# A minibinder against a NifU N-terminal domain

The surface covered by the binder comprised the target's N-terminal tail, the helix that follows it, a cysteine-bearing loop and the start of a helix nearer the C-terminus. The target was a NIF system FeS cluster assembly NifU N-terminal domain-containing protein from Gemmatimonadota. All structures and binding effects described here were predicted by computation, not measured in a laboratory.

Target sequence: MSTPYGPIVIEHFRHPHNQGALPNATISQEGANPLCGDRVRIQLLLDGDVVRDARFTANACAICVASASMLTDLVRNAPLDEVETLLVDDILRSLDARIPQMRMNCIRLPLTVMHAAVHLHRRAMEEGA

Starting binder: PSKEEYYWEKLKEENKKNFDEKEMAALKKIYLENVEKVKAVKNEEEAEDVLFMIVDKFLRAQR

Here is the predicted structure of the unmutated complex.
């Protein structure tokens, strides 16, 4: 028996880390879960291949907000190679959360948006070289 | 115990250490507002989803 709403999840929902706009972002990417209507925007400021700052905005369920809050903490000051290898399980472990299978898309959405942002950035750098 | 009593006790036990008495009363109010969805669940997986939604409503109402 587990609860999705342990103290870490509640903290990250009530006091989200890194929520807000990032005006000088290198990358800005949005995504949505059409089944539940969750929407998330991830913005990154890069210094070379390192994420110097990460912010998010969201109109989403509590778990999605907590996921984005933890994810942006995990990627701050991380190289893009590490960001690309993050898994949903890393977010779950950091939140100490167990999510019903029917709700796993709430956890996945911010990571999906983050990975898309990095992928598009890398493609743009390859084409501009 | 009725289905709705059983699942309230489960929800209460899972969440009582994270919320004070005032918050638990608010959670119970939202639980009762959604009790017809609880009565309609057909298995434990559906029950977990409904209980998750109820707690989500409670948390978002607190903001």
């Amino acid at each position: 028996m587990s609860t999705p709403y342990g103290p870490i999840v509640i903290e990250h929902f009530r006091h989200p880390h890194n929520q807000g706009a990032l005006p000088n972002a290198t990358i800005s990417q949005e995504g949505a879960n059409p089944l539940c209507g969750d929407r998330v925007r991830i913005q990154l400021l890069l210094d070379g291949d390192v994420v110097r700052d990460a912010r998010f905005t969201a109109n989403a369920c509590a778990i999605c907000v907590a996921s984005a809050s933890m994810l942006t903490d995990l990627v701050r000051n991380a190289p893009l190679d590490e960001v690309e290898t993050l898994l949903v399980d890393d977010i779950l472990r950091s939140l100490d959360a167990r999510i019903p299978q029917m709700r796993m898309n709430c956890i996945r959405l911010p990571l999906t948006v983050m990975h898309a942002a990095v992928h598009l950035h890398r493609r743009a750098m390859e084409e501009g070289a | 115990p009725s289905k709705e009593e059983y699942y309230w006790e489960k929800l209460k036990e899972e969440n009582k250490k994270n919320f004070d008495e005032k918050e638990m009363a608010a959670l119970k109010k939202i639980y009762l507002e959604n009790v017809e969805k609880v009565k309609a669940v057909k298995n434990e997986e559906e029950a977990e989803d409904v209980l998750f939604m109820i707690v989500d409503k409670f948390l978002r109402a607190q903001r």

The 63-residue binder lay against the target mainly through its third helix, which met target Y5, F13, C61, A62, M102 and R103. Its first helix reached the tail, and its second supplied a salt bridge to target R14. Each mutant was made from, and compared with, the best design so far, called the incumbent. All mutations were in the binder.

## 1. F19->I

In silico, the F19->I mutant's affinity declined relative to the incumbent, the starting design. F19, in the loop after the first helix, had rested against target I10, whereas isoleucine only grazed target R14. The shorter, branched side chain probably could not reach the hydrophobic partner of the ring. F19 was retained.

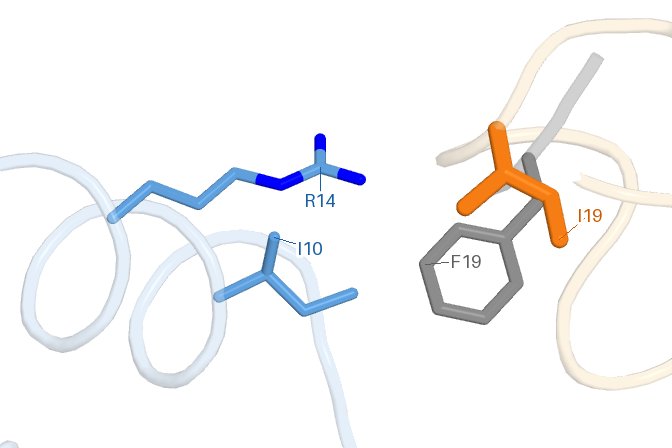
F19->I near target I10 and R14, with the old side chain in gray, the new one in orange and target residues in blue. Throughout, dashed lines are the polar contacts of just the one model drawn; some don't hold up in repeat predictions, and the text doesn't count them.

## 2. R60->H + R63->Q

For R60->H + R63->Q, predicted binding was higher. Near the end of the third helix, histidine kept the arginine's contacts with target F13 and C61, added target A62 and hydrogen-bonded to the backbone of target A60. The terminal glutamine still lay against target F13, while binder E14 lost contact with target M1. The compact imidazole may have suited the cysteine loop, but this mutant could not apportion credit between the mutations. Both were carried forward.

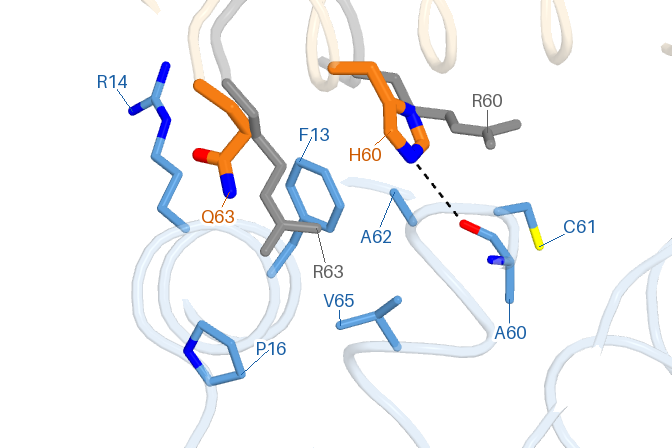
R60->H + R63->Q beside target F13, A60, C61 and A62.

## 3. F52->N

F52->N produced tighter predicted binding than the incumbent. In the middle of the third helix, phenylalanine had contacted target Y5, I63 and R103. Asparagine gave up the latter two, sat against target P4 and Y5, and preserved a backbone hydrogen bond with Y5. The contacts alone did not explain the gain, although a small polar residue may have fitted more easily beside the tail. The mutation was kept.

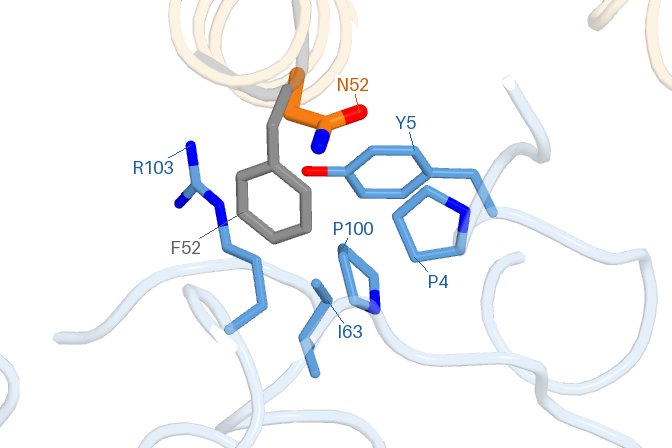
F52->N among target P4, Y5, I63, P100 and R103.

## 4. E14->L

The computed affinity of E14->L improved greatly over the incumbent. On the first helix, glutamate had only brushed target M1 and T3. Leucine settled against target M1 and S2, and neighbouring binder N15 gained a hydrogen bond to target T3. A nonpolar side chain presumably offered the methionine a better surface than a carboxylate, which is costly to remove from water. This mutant became the incumbent.

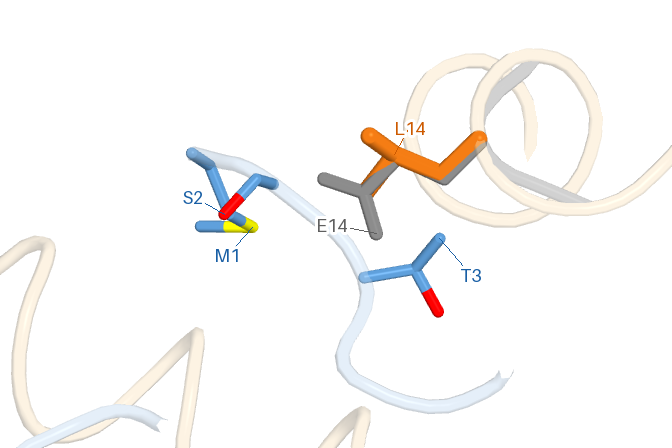
E14->L next to target M1, S2 and T3.

## 5. N18->M

For N18->M, modelled binding was roughly steady. N18, on the first helix, had hydrogen-bonded to the backbone of target Y5 and touched target I10. Methionine exchanged that bond for contact with target G6 and P7 while keeping I10, and the bond from binder N15 to target T3 disappeared. Added packing apparently offset the polar losses, and the incumbent stood.

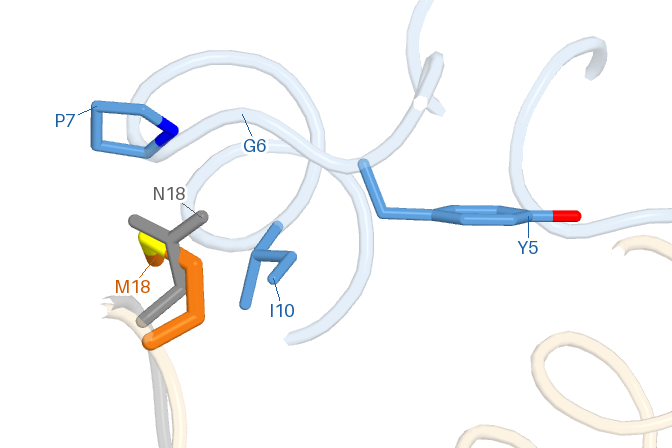
N18->M alongside target Y5, G6, P7 and I10.

## 6. N18->I + E48->Y

N18->I + E48->Y gave much looser predicted binding. Isoleucine touched target G6 and I10 but could not bond to the Y5 backbone. On the third helix, tyrosine kept the glutamate's contact with target M1 but not P100. Binder L59 gained target I10, while binder N15 and D49 lost their polar links to target T3 and R103, respectively. Since methionine had been tolerated at 18, isoleucine's branching or tyrosine's bulk may have been responsible, but neither was isolated. Both were discarded.

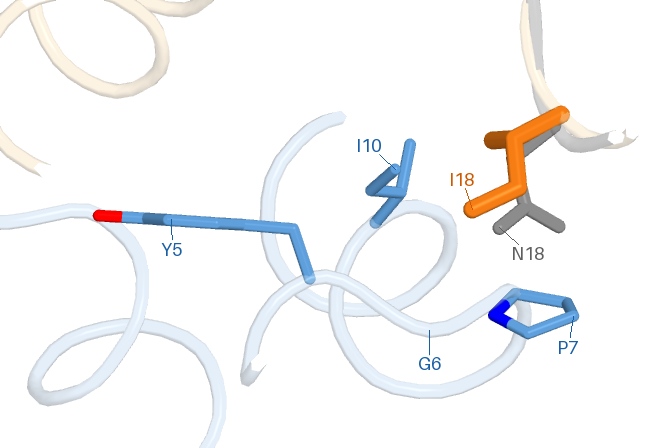
N18->I shown with target Y5, G6, P7 and I10.

## 7. Q63->E

In silico, affinity fell with Q63->E. The terminal glutamine had lain against target F13, whereas glutamate found no stable partner. A carboxylate of nearly the same shape probably preferred solvent to an aromatic ring. Q63 remained.

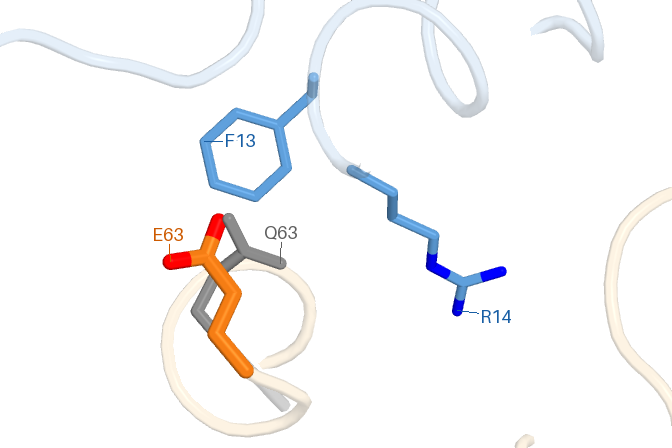
Q63->E near target F13 and R14.

## 8. D49->M

For D49->M, predicted binding was far lower. D49, on the third helix, had formed a salt bridge and a backbone hydrogen bond with target R103. Methionine preserved only the contact with target M102. Elsewhere, binder L59 gained target I10 and binder N15 released target T3. Leaving the arginine without its acidic partner was the likeliest cause, and the mutation was rejected.

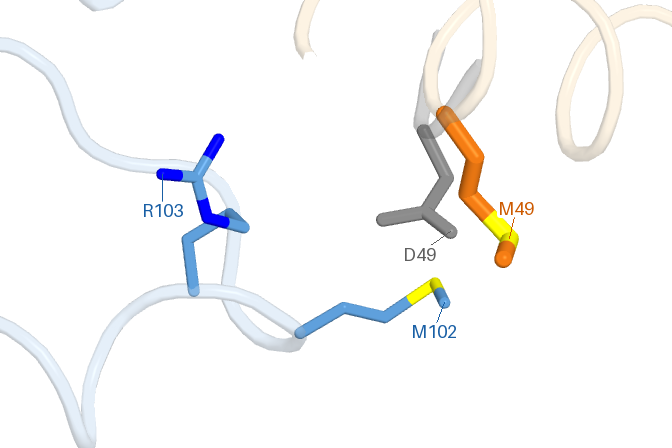
D49->M facing target M102 and R103.

## 9. Q63->R

Q63->R, which restored the starting residue, produced looser modelled binding. Unlike glutamine, arginine here held no lasting contact with target F13. Both charges had now fared worse, suggesting that a neutral amide suited this site and that R63->Q had contributed to the earlier gain. The incumbent was unchanged.

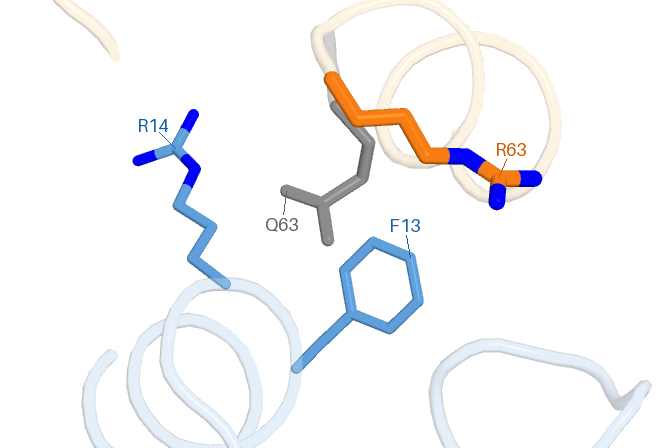
Q63->R beside target F13 and R14.

## 10. E44->V

The computed affinity of E44->V was on par with the incumbent. Both side chains, early in the third helix, made only glancing contact with target M1. The position seemed too peripheral for added hydrophobicity to matter, and E44 stayed.

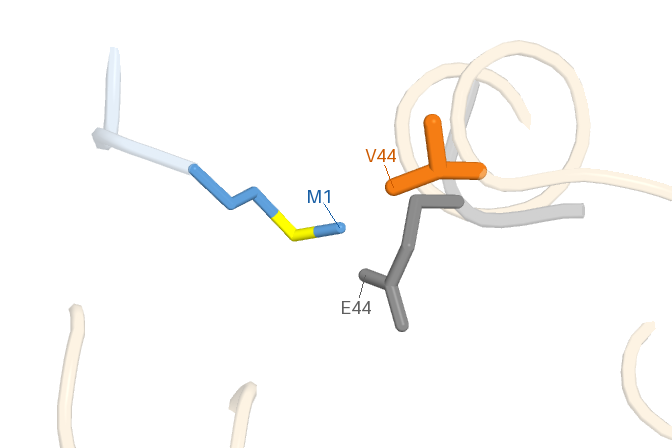
E44->V near target M1.

## 11. V55->Y + D56->M

For V55->Y + D56->M, predicted binding was much lower. At the centre of the third helix, V55 had leaned on target Y5, while D56 had touched target C61 and hydrogen-bonded to the backbone of target A62. The mutant could not be placed reliably, so its contacts were unknown. Crowding by tyrosine and loss of the aspartate's bond were both plausible causes. Neither mutation was kept.

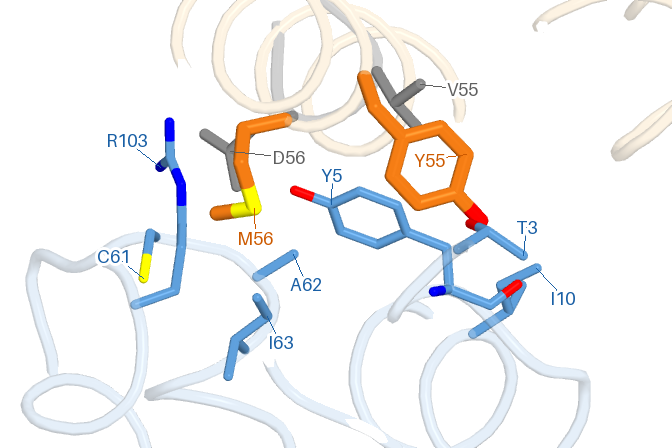
V55->Y + D56->M laid onto the incumbent's pose, with target Y5, C61 and A62.

## 12. D56->L

D56->L alone produced far looser predicted binding, again without a dependable arrangement of the complex. Leucine resembles aspartate in size, but its side chain cannot accept a hydrogen bond from the backbone of target A62. The cysteine loop therefore appeared to need a polar partner, and D56 was retained.

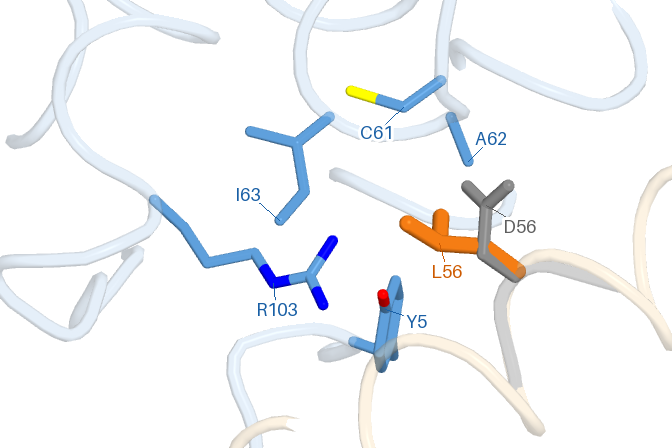
D56->L laid onto the incumbent's pose, near target C61 and A62.

## 13. E44->K + L59->N

In silico, the affinity of E44->K + L59->N dropped sharply, and the binder's position became uncertain. E44 had scarcely reached target M1, whereas L59, late in the third helix, had bridged target Y5 and F13. A polar amide between those rings was the likelier culprit, although the charge reversal at 44 could not be excluded. The pair was dropped.

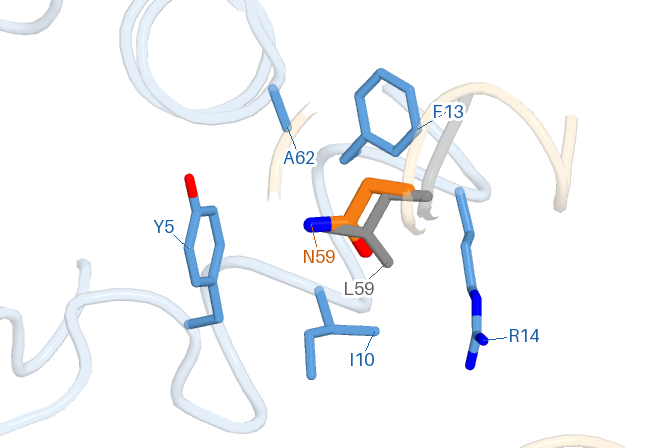
L59->N laid onto the incumbent's pose, among target Y5, I10 and F13.

## 14. V55->Q

For V55->Q, computed binding was far lower. Glutamine kept valine's contact with target Y5 and hydrogen-bonded to target T3, and binder L14, F19 and L59 gained contacts with target T3, R14 and I10, respectively. However, binder N15 and N18 lost their hydrogen bonds to the tail. As N18->M had shed these harmlessly, the cost more probably lay in fitting a longer, polar residue into valine's place. V55 stayed.

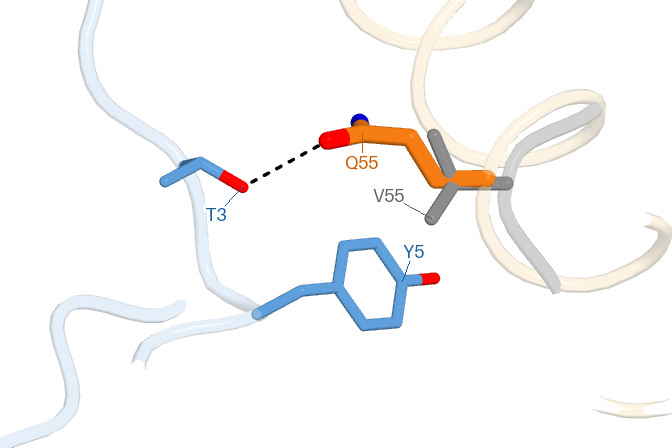
V55->Q beside target T3 and Y5.

## 15. E23->A + H60->A

E23->A + H60->A gave much looser predicted binding, with no trustworthy placement on the target. The alanines removed the second helix's salt bridge to target R14 and the imidazole that had touched target F13 and C61 and bonded to the A60 backbone. Either loss could have mattered, and both mutations were rejected.

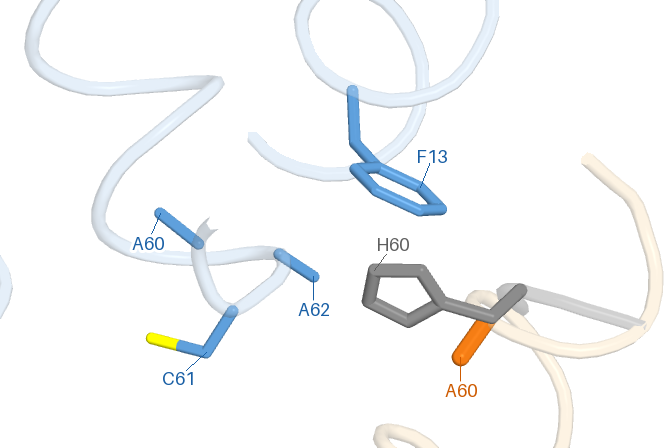
H60->A shown with target F13, A60, C61 and A62.

## 16. Q63->H

The modelled affinity of Q63->H declined relative to the incumbent. Histidine kept glutamine's contact with target F13, hydrogen-bonded to its backbone and also reached target R14. These richer contacts did not explain the decline, but they showed that touching F13 was not sufficient. Glutamine was kept.

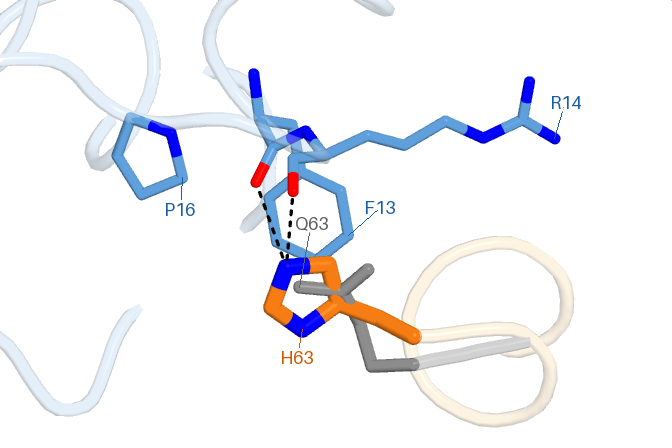
Q63->H against target F13 and R14.

## 17. N52->H + L59->E

For N52->H + L59->E, predicted binding was much lower, and no convincing complex emerged. Histidine returned a ring to the site beside target P4 and Y5 where asparagine had outperformed phenylalanine. Glutamate put a charge where leucine had met target Y5 and F13. Either could have been disruptive, and neither was carried forward.

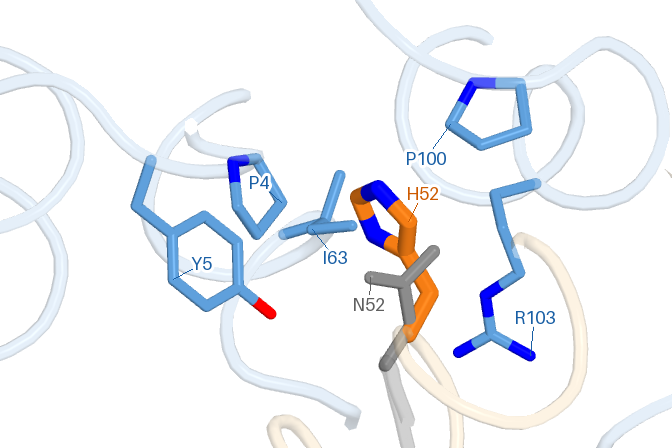
N52->H shown with target P4, Y5, I63 and R103.

## 18. F58->R

F58->R produced far looser computed binding. The third-helix phenylalanine had only skimmed target R14, and arginine made no persistent contact. Binder Q62 gained a hydrogen bond to target R14, but binder F19 lost target I10 and binder N15 lost target T3. The ring may have supported the binder's own fold, or the new charge may have been repelled by R14. F58 remained.

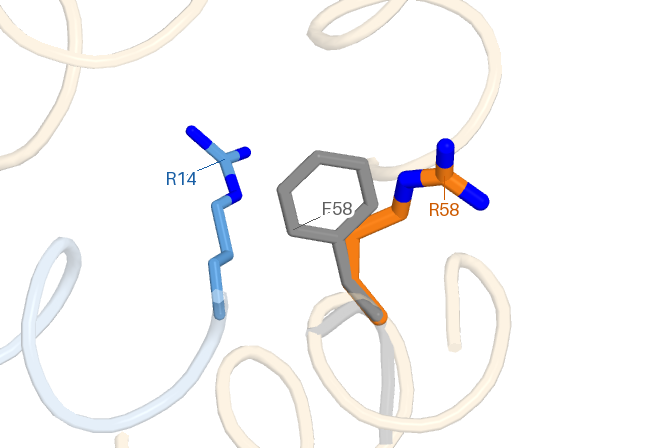
F58->R near target R14.

## 19. V55->K

In silico, affinity fell steeply with V55->K, and the mutant had no well-defined position on the target. A long, charged side chain had replaced valine against target Y5. As with glutamine, this suggested a site suited to a small nonpolar residue. The incumbent was retained.

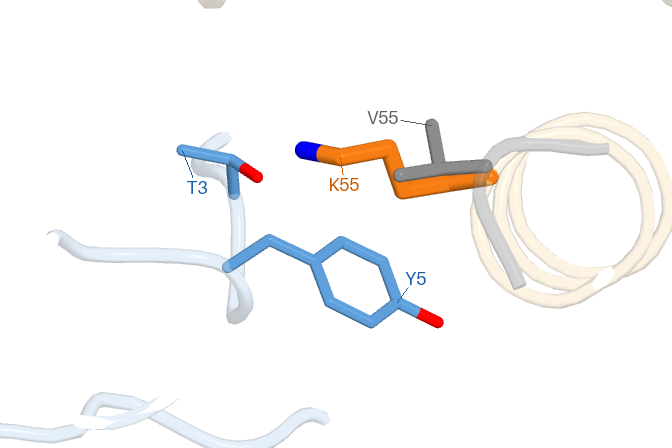
V55->K laid onto the incumbent's pose, next to target T3 and Y5.

## The best design and what the target favored

The best design was the fourth mutant, which carried E14->L + F52->N + R60->H + R63->Q. It had a confidently modelled interface and was predicted to bind far better than the starting design.

Final binder: PSKEEYYWEKLKELNKKNFDEKEMAALKKIYLENVEKVKAVKNEEEAEDVLNMIVDKFLHAQQ

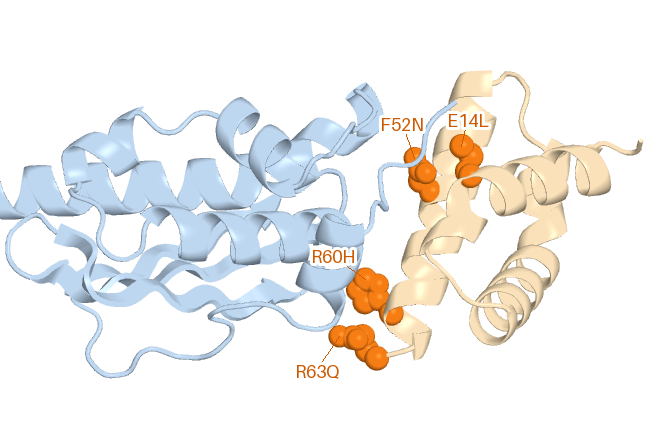
The final complex, with the target in pale blue, the binder in pale orange and side chains that differ from the start as orange spheres.

The predictions favored nonpolar binder residues over the target's hydrophobic patches: L14 against M1, F19 against I10, a compact V55 against Y5 and, on evidence from paired mutations only, L59 between Y5 and F13. F58 was worth keeping despite its slight contact.

They also favored well-placed polar binder residues: D49 opposite target R103, D56 at the backbone of target A62, the small N52 beside target P4 and Y5, and Q63 against target F13. H60 at the cysteine loop and E23 opposite target R14 belonged to the favored interface, although neither was changed alone. Binder position 18 tolerated methionine, and 44 tolerated valine.

The changes to avoid, according to the predictions, were hydrophobic replacements for D49 or D56, long polar or charged residues at 55, isoleucine at 19, arginine at 58, a charge or histidine at 63 and, probably, polar residues at 59.